The target was a PRC-barrel domain-containing protein from an unclassified Streptomyces.

Target sequence: MLLSEISGRTVMSAAEATTLGVVDGLVLAPGRGRVAALRLRRTGGSANLLPWSGIRAVGEDAVMAADRDALRRPDGELKPLAEASEDLVGKRLLTDAGTDEGQLADIDFSADSGVVLALRTDSGQYPGTALVGIGSYAAVLRVP

Starting nanobody, numbered sequentially rather than by an antibody scheme: EVQLVESGGGLVQAGGSLRLSCVASGITISNDLMAWYRQPPGNERDWVATIVDSESVEADSVKGRFTVSRDNAKNTLYLQMNSLEPEDTATYYCWDYDYEIWGQGTLVTVSS

Predicted starting complex, target first:
Amino acid sequence: MLLSEISGRTVMSAAEATTLGVVDGLVLAPGRGRVAALRLRRTGGSANLLPWSGIRAVGEDAVMAADRDALRRPDGELKPLAEASEDLVGKRLLTDAGTDEGQLADIDFSADSGVVLALRTDSGQYPGTALVGIGSYAAVLRVP
Amino acid sequence: EVQLVESGGGLVQAGGSLRLSCVASGITISNDLMAWYRQPPGNERDWVATIVDSESVEADSVKGRFTVSRDNAKNTLYLQMNSLEPEDTATYYCWDYDYEIWGQGTLVTVSS
Repeated sequence: MLLSEISGRTVMSAAEATTLGVVDGLVLAPGRGRVAALRLRRTGGSANLLPWSGIRAVGEDAVMAADRDALRRPDGELKPLAEASEDLVGKRLLTDAGTDEGQLADIDFSADSGVVLALRTDSGQYPGTALVGIGSYAAVLRVP
Repeated sequence: EVQLVESGGGLVQAGGSLRLSCVASGITISNDLMAWYRQPPGNERDWVATIVDSESVEADSVKGRFTVSRDNAKNTLYLQMNSLEPEDTATYYCWDYDYEIWGQGTLVTVSS
């Protein structure tokens, strides 16, 4: 599943049958090749992250959260990840040797597990485990 | 001593199949982030496939033809390669992201 495909998808609470917001982006866990959380907009408050553990299902028409309490503020261990993961699409890519690899164009991830399947660039692709750091200037890829 | 040892390479005709093995010793790989890479003659090393937990991902060039699996009882990672093409000719390497080690490589030659 691509980030571009899930962006704008409605997020609903299964327990309350209410809309919680819409998908706006991903929060990545660098070095582990995983999605840590979905970033939402239109949540009505500061709790705008849906941790992967709070997802019941990624459906074709909606993302289902277990209940309204699944949303989190960007705090604790999620805070630095959420801040680093802002504006992922278009972010400059550098290798750990300082070589420019273009820009991040899209992210392919498993809807079932949250494993990052590929980082897609304007010129190619990398495994999700290649991403070892995300900063304001660039994301860093380790190519072994 | 910690090492990864690839095997199963060889000469195969286009359209054929091979199964590569990567046997780990000195470490247990059952939950490690691991990948297959390949280096075509005269070229750089390219990503082929990655296994994370029980989920495998293949690069677009091999998707639908190659499958990564792991046998925890044998401490072994596998690459099943089907519908081989001459452009798949390369030395194939096993990589463990958690221990940051390479195997020695196994040569696959696909003839037309």

All structures and effects described here were computed, and none was measured experimentally.

The first candidate carried A59L in the binder's CDR2, and its predicted binding was stronger. Alanine had only grazed target Q125, whereas the longer leucine lay against it, probably burying more surface. The binder's Y97 lost a hydrogen bond to target T129 and its E100 a salt bridge to target R142, but packing was gained at target S110, A118 and T129. The swap was kept.

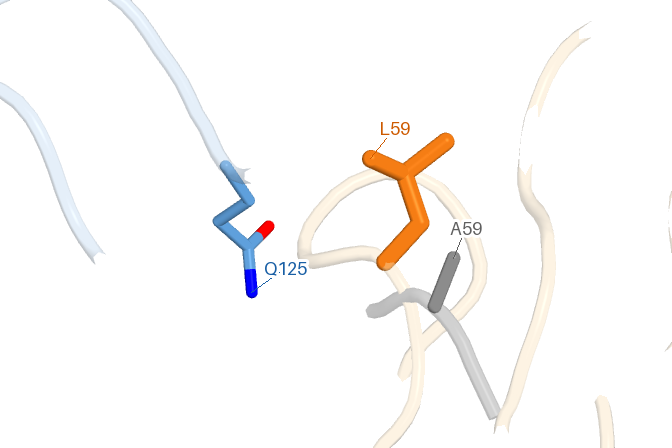
A59L beside target Q125, with the old side chain in gray, the new one in orange and the target in blue. These views use one predicted model apiece and draw its polar contacts as dashes; the text goes by what most predictions agree on, which may be fewer bonds.

Y97H, in CDR3, left predicted binding about the same. Tyrosine had rested against target R32 and T129, while the smaller histidine retained only T129, and binder D98 lost its salt bridge to R32. The contacts did not explain why these losses cost so little. Tyrosine was retained.

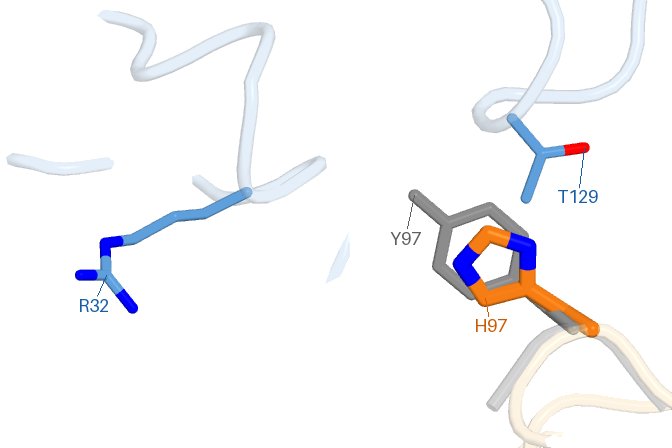
Y97H with target R32 and T129.

With V57H in CDR2, predicted binding was far weaker than for the best design so far. Valine had sat against the nonpolar target residues L117 and A118. The candidate could not be placed reliably on the target, suggesting that a larger, polar ring fitted this patch poorly.

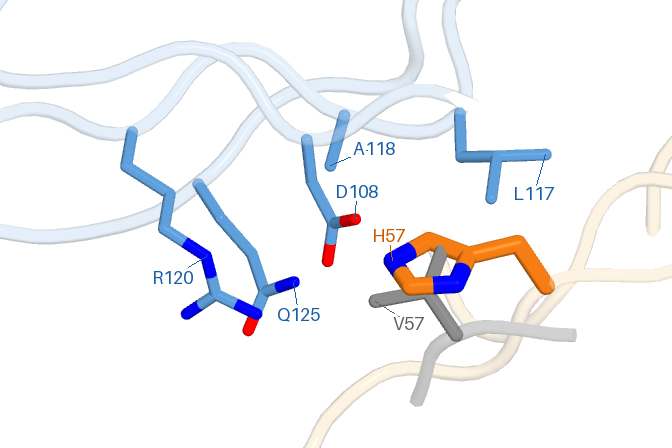
V57H with target D108, L117, A118, R120 and Q125.

The paired CDR2 swaps D53H and E55N weakened predicted binding. Position 53 remained at the fringe of target S113. N55 preserved the hydrogen bond to target S110 and replaced a like-charge approach to target D112 with a hydrogen bond, which looked favorable. Elsewhere, binder L33 gained contact with target V115, while binder Y37 lost contact with target P144. Neither swap could be blamed individually.

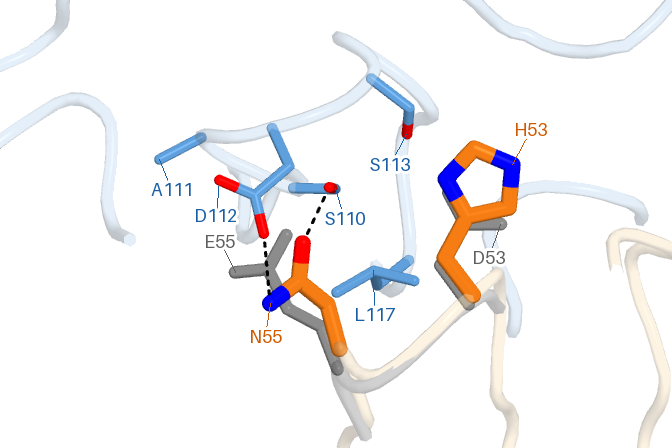
D53H and E55N with target S110, A111, D112, S113 and L117.

S56T, also in CDR2, gave stronger predicted binding. Neither serine nor threonine made a lasting contact with the target, and binder V57 lost its packing against target A118, so the contacts did not account for the gain. The branched threonine may have steadied the local backbone. It joined A59L in the best design so far.

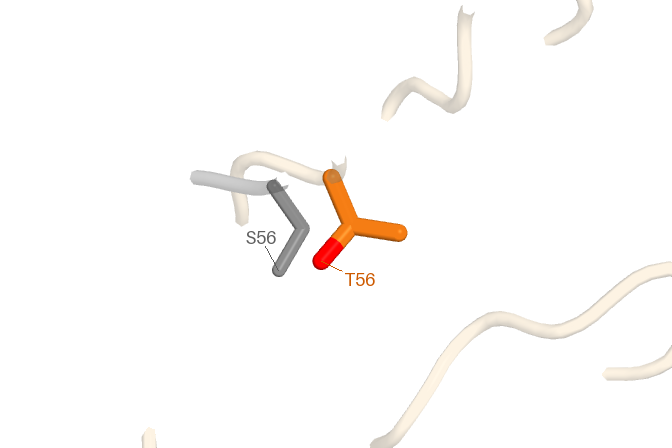
S56T, with no target residue near enough to be drawn.

Predicted binding became far weaker with the CDR2 reversion L59A. Leucine's packing against target Q125 dwindled to a marginal contact, and hydrogen bonds were lost from binder D60 to Q125 and from binder Y97 to the backbone of target R32. Together with the first candidate, this suggested that alanine was too short for the site.

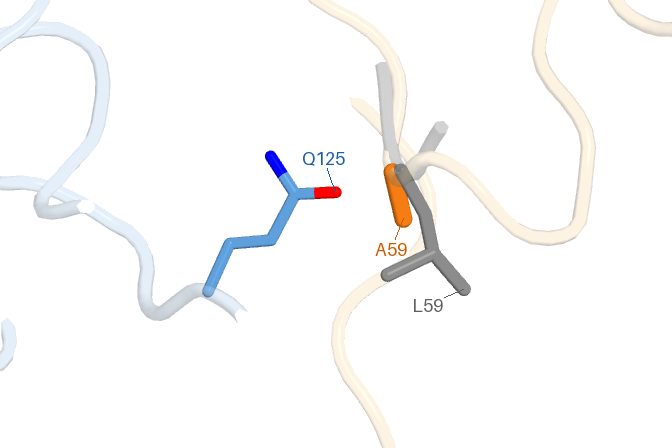
L59A with target Q125.

The candidate bearing W95T in CDR3 showed weaker predicted binding. The broad tryptophan ring had spanned target T129 and P144, whereas threonine held no stable contact. Binder L33 also parted from target R32 and T129, and binder Y97 lost its hydrogen bond to the R32 backbone. New contacts at target V115, A118 and Q125 apparently did not compensate.

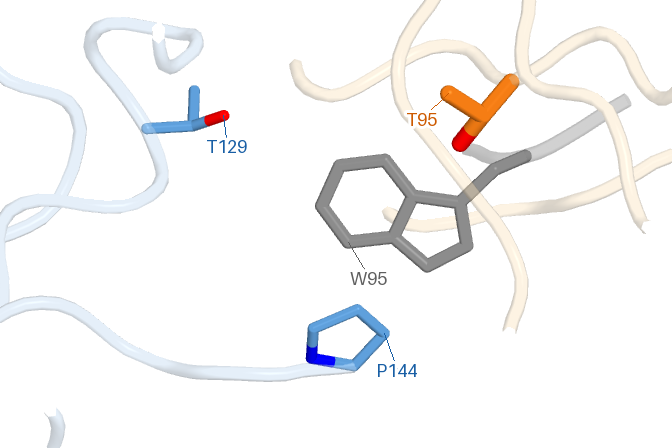
W95T with target T129 and P144.

Combining E55D and L59M in CDR2 made no appreciable difference to predicted binding. The shorter aspartate kept the hydrogen bond to target S110, lost that to S113 and met L117, while staying near the like-charged target D112. Methionine made less contact with target Q125 than leucine had. The swaps may have been neutral or may have offset each other, and the pair was not adopted.

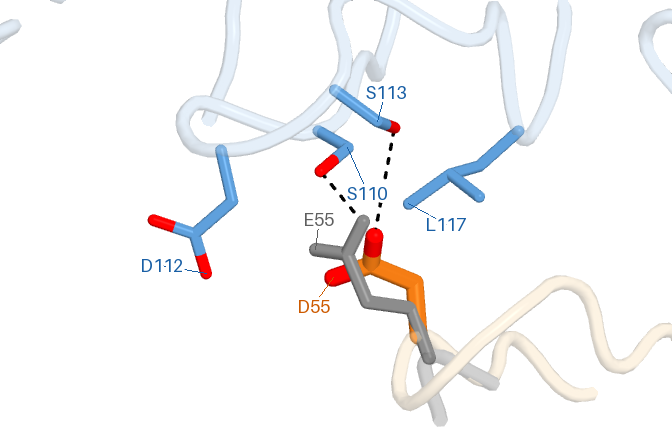
E55D with target S110, D112, S113 and L117.

V57Y in CDR2 made predicted binding much weaker. Valine had nestled against target L117, but no dependable bound arrangement emerged with tyrosine. As with histidine, the likely reason was that a ring was too bulky for a space suited to a compact, branched side chain.

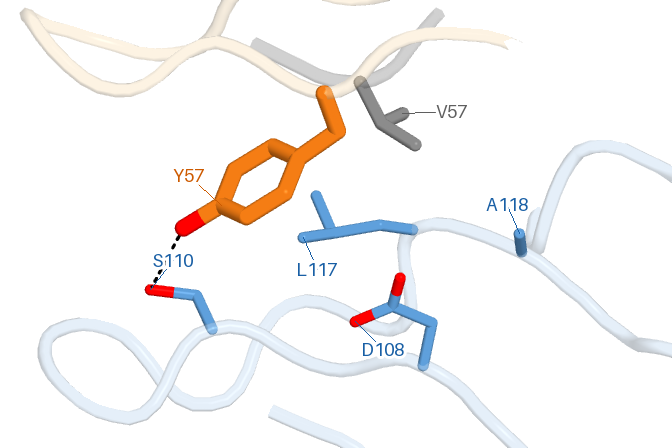
V57Y with target D108, S110, L117 and A118.

When S54K and E55D were made together in CDR2, predicted binding was stronger. Position 54 had no persistent target contact before or after. D55 hydrogen-bonded to target S110 and S113, as glutamate had, but no longer lay close to target D112. Reduced repulsion, perhaps helped by the lysine's positive charge, was a plausible cause, although neither swap was tested alone. Both were carried forward.

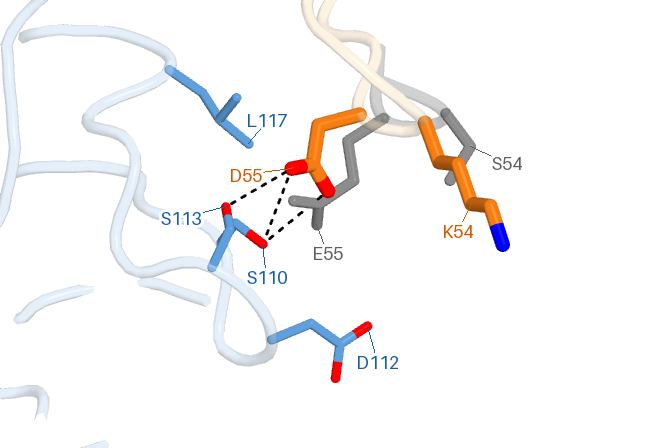
S54K and E55D with target S110, D112, S113 and L117.

Relative to this new best design so far, the CDR2 swap V52Y weakened predicted binding. Tyrosine kept valine's contact with target V115 and also reached S113. However, hydrogen bonds from binder D55 to S113 and from binder N31 to target R32 disappeared, as did the contact of binder W95 with target P144. The larger ring probably displaced other parts of the interface.

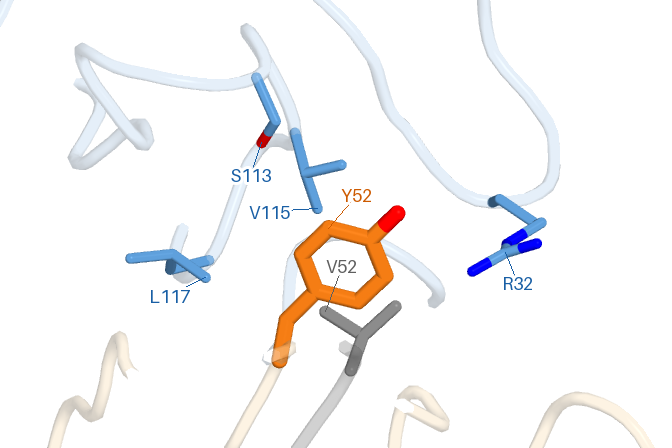
V52Y with target R32, S113, V115 and L117.

L59N in CDR2 also produced weaker predicted binding. In this background, both leucine and asparagine only brushed target Q125, and packing was even gained at target Y126 and S110, so the contacts left the result unexplained. A preference for a sizeable nonpolar side chain would fit all the residues tried at this position.

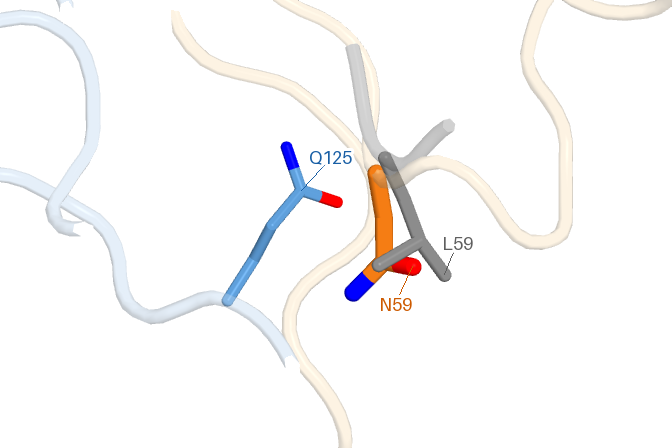
L59N with target Q125.

For the candidate pairing V52Y with E58Q in CDR2, predicted binding was weaker. Q58 formed a backbone hydrogen bond with target Q125, which glutamate had scarcely reached. Y52 again extended to target S113, and the binder again lost the N31 bond to target R32 and the D55 bond to S113, along with Y97's bond to the backbone of target G31. The resemblance to V52Y alone pointed to the tyrosine.

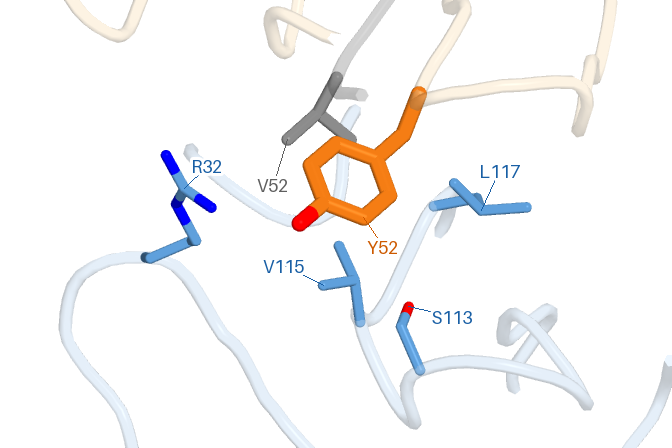
V52Y with target R32, S113, V115 and L117.

V52Y together with the CDR3 swap D98E likewise weakened predicted binding. Glutamate maintained aspartate's salt bridge to target R32, while Y52 lay against target S113 and V115. Binder N31, D55 and W95 lost the same contacts as with V52Y alone, so lengthening the acid apparently did not offset the tyrosine.

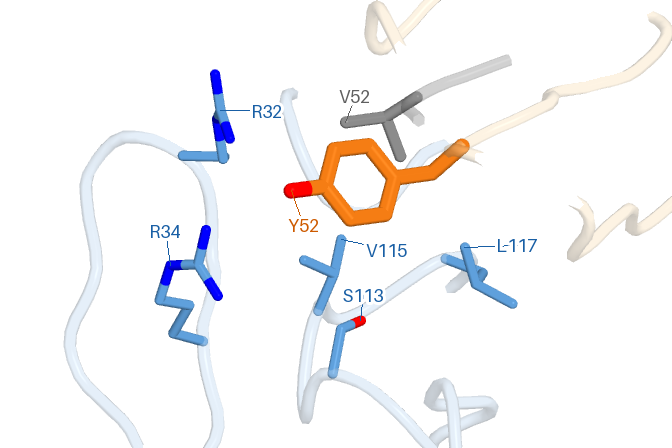
V52Y with target R32, R34, S113, V115 and L117.

On its own, E58Q in CDR2 left predicted binding essentially unchanged. A faint contact with target Q125 became a backbone hydrogen bond, with no evident benefit, and the swap was not kept. This supported the inference that V52Y had caused the decline when the two were combined.

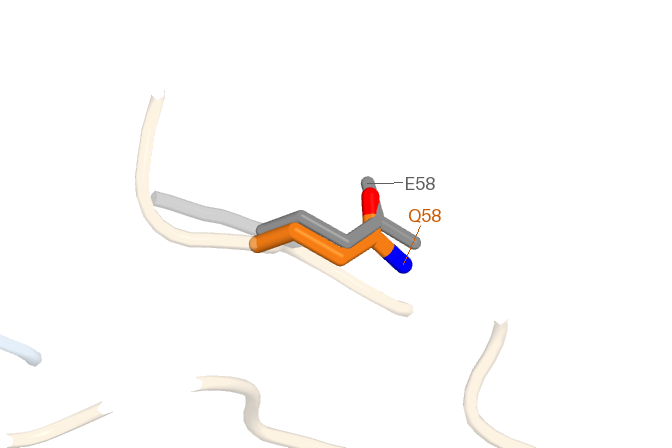
E58Q, with no target residue near enough to be drawn.

The best design overall carried S54K, E55D, S56T and A59L, all in CDR2. Its interface was modelled with confidence, and its predicted binding was far stronger than that of the starting nanobody.

Final sequence: EVQLVESGGGLVQAGGSLRLSCVASGITISNDLMAWYRQPPGNERDWVATIVDKDTVELDSVKGRFTVSRDNAKNTLYLQMNSLEPEDTATYYCWDYDYEIWGQGTLVTVSS

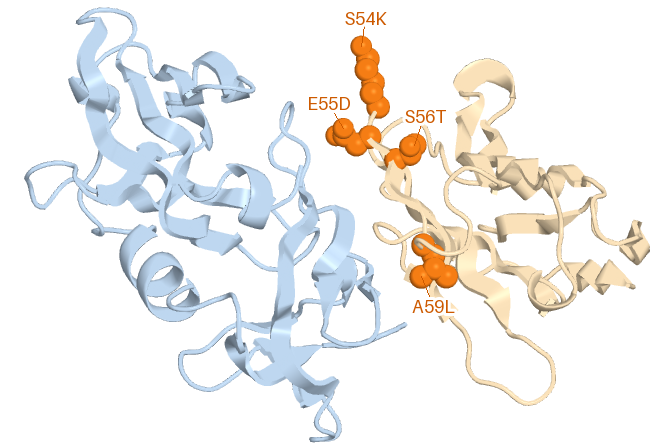
The final complex, with the target in pale blue, the binder in pale orange and the side chains that differ from the start as orange spheres.

Against this target, the predictions favored compact nonpolar side chains at binder positions 52 and 57, facing target V115 and L117, and leucine at 59 beside target Q125. They also favored threonine at 56, and the pairing of K54 with D55, which hydrogen-bonded to target S110 and S113 while staying clear of D112. In CDR3, they favored a large aromatic at 95 across target T129 and P144. Binder Y97 and D98 engaged target R32, although histidine was tolerated at 97.

Binder residues that were never varied completed the modelled interface: N31 and L33 at target R32, Y37 and W102 at target P144, W47 at target Q125 and P127, and D60 in a salt bridge with target R120. The predictions argued against bulky rings at 52 or 57, small or polar replacements at 59 or 95, and the combination of D53H with E55N.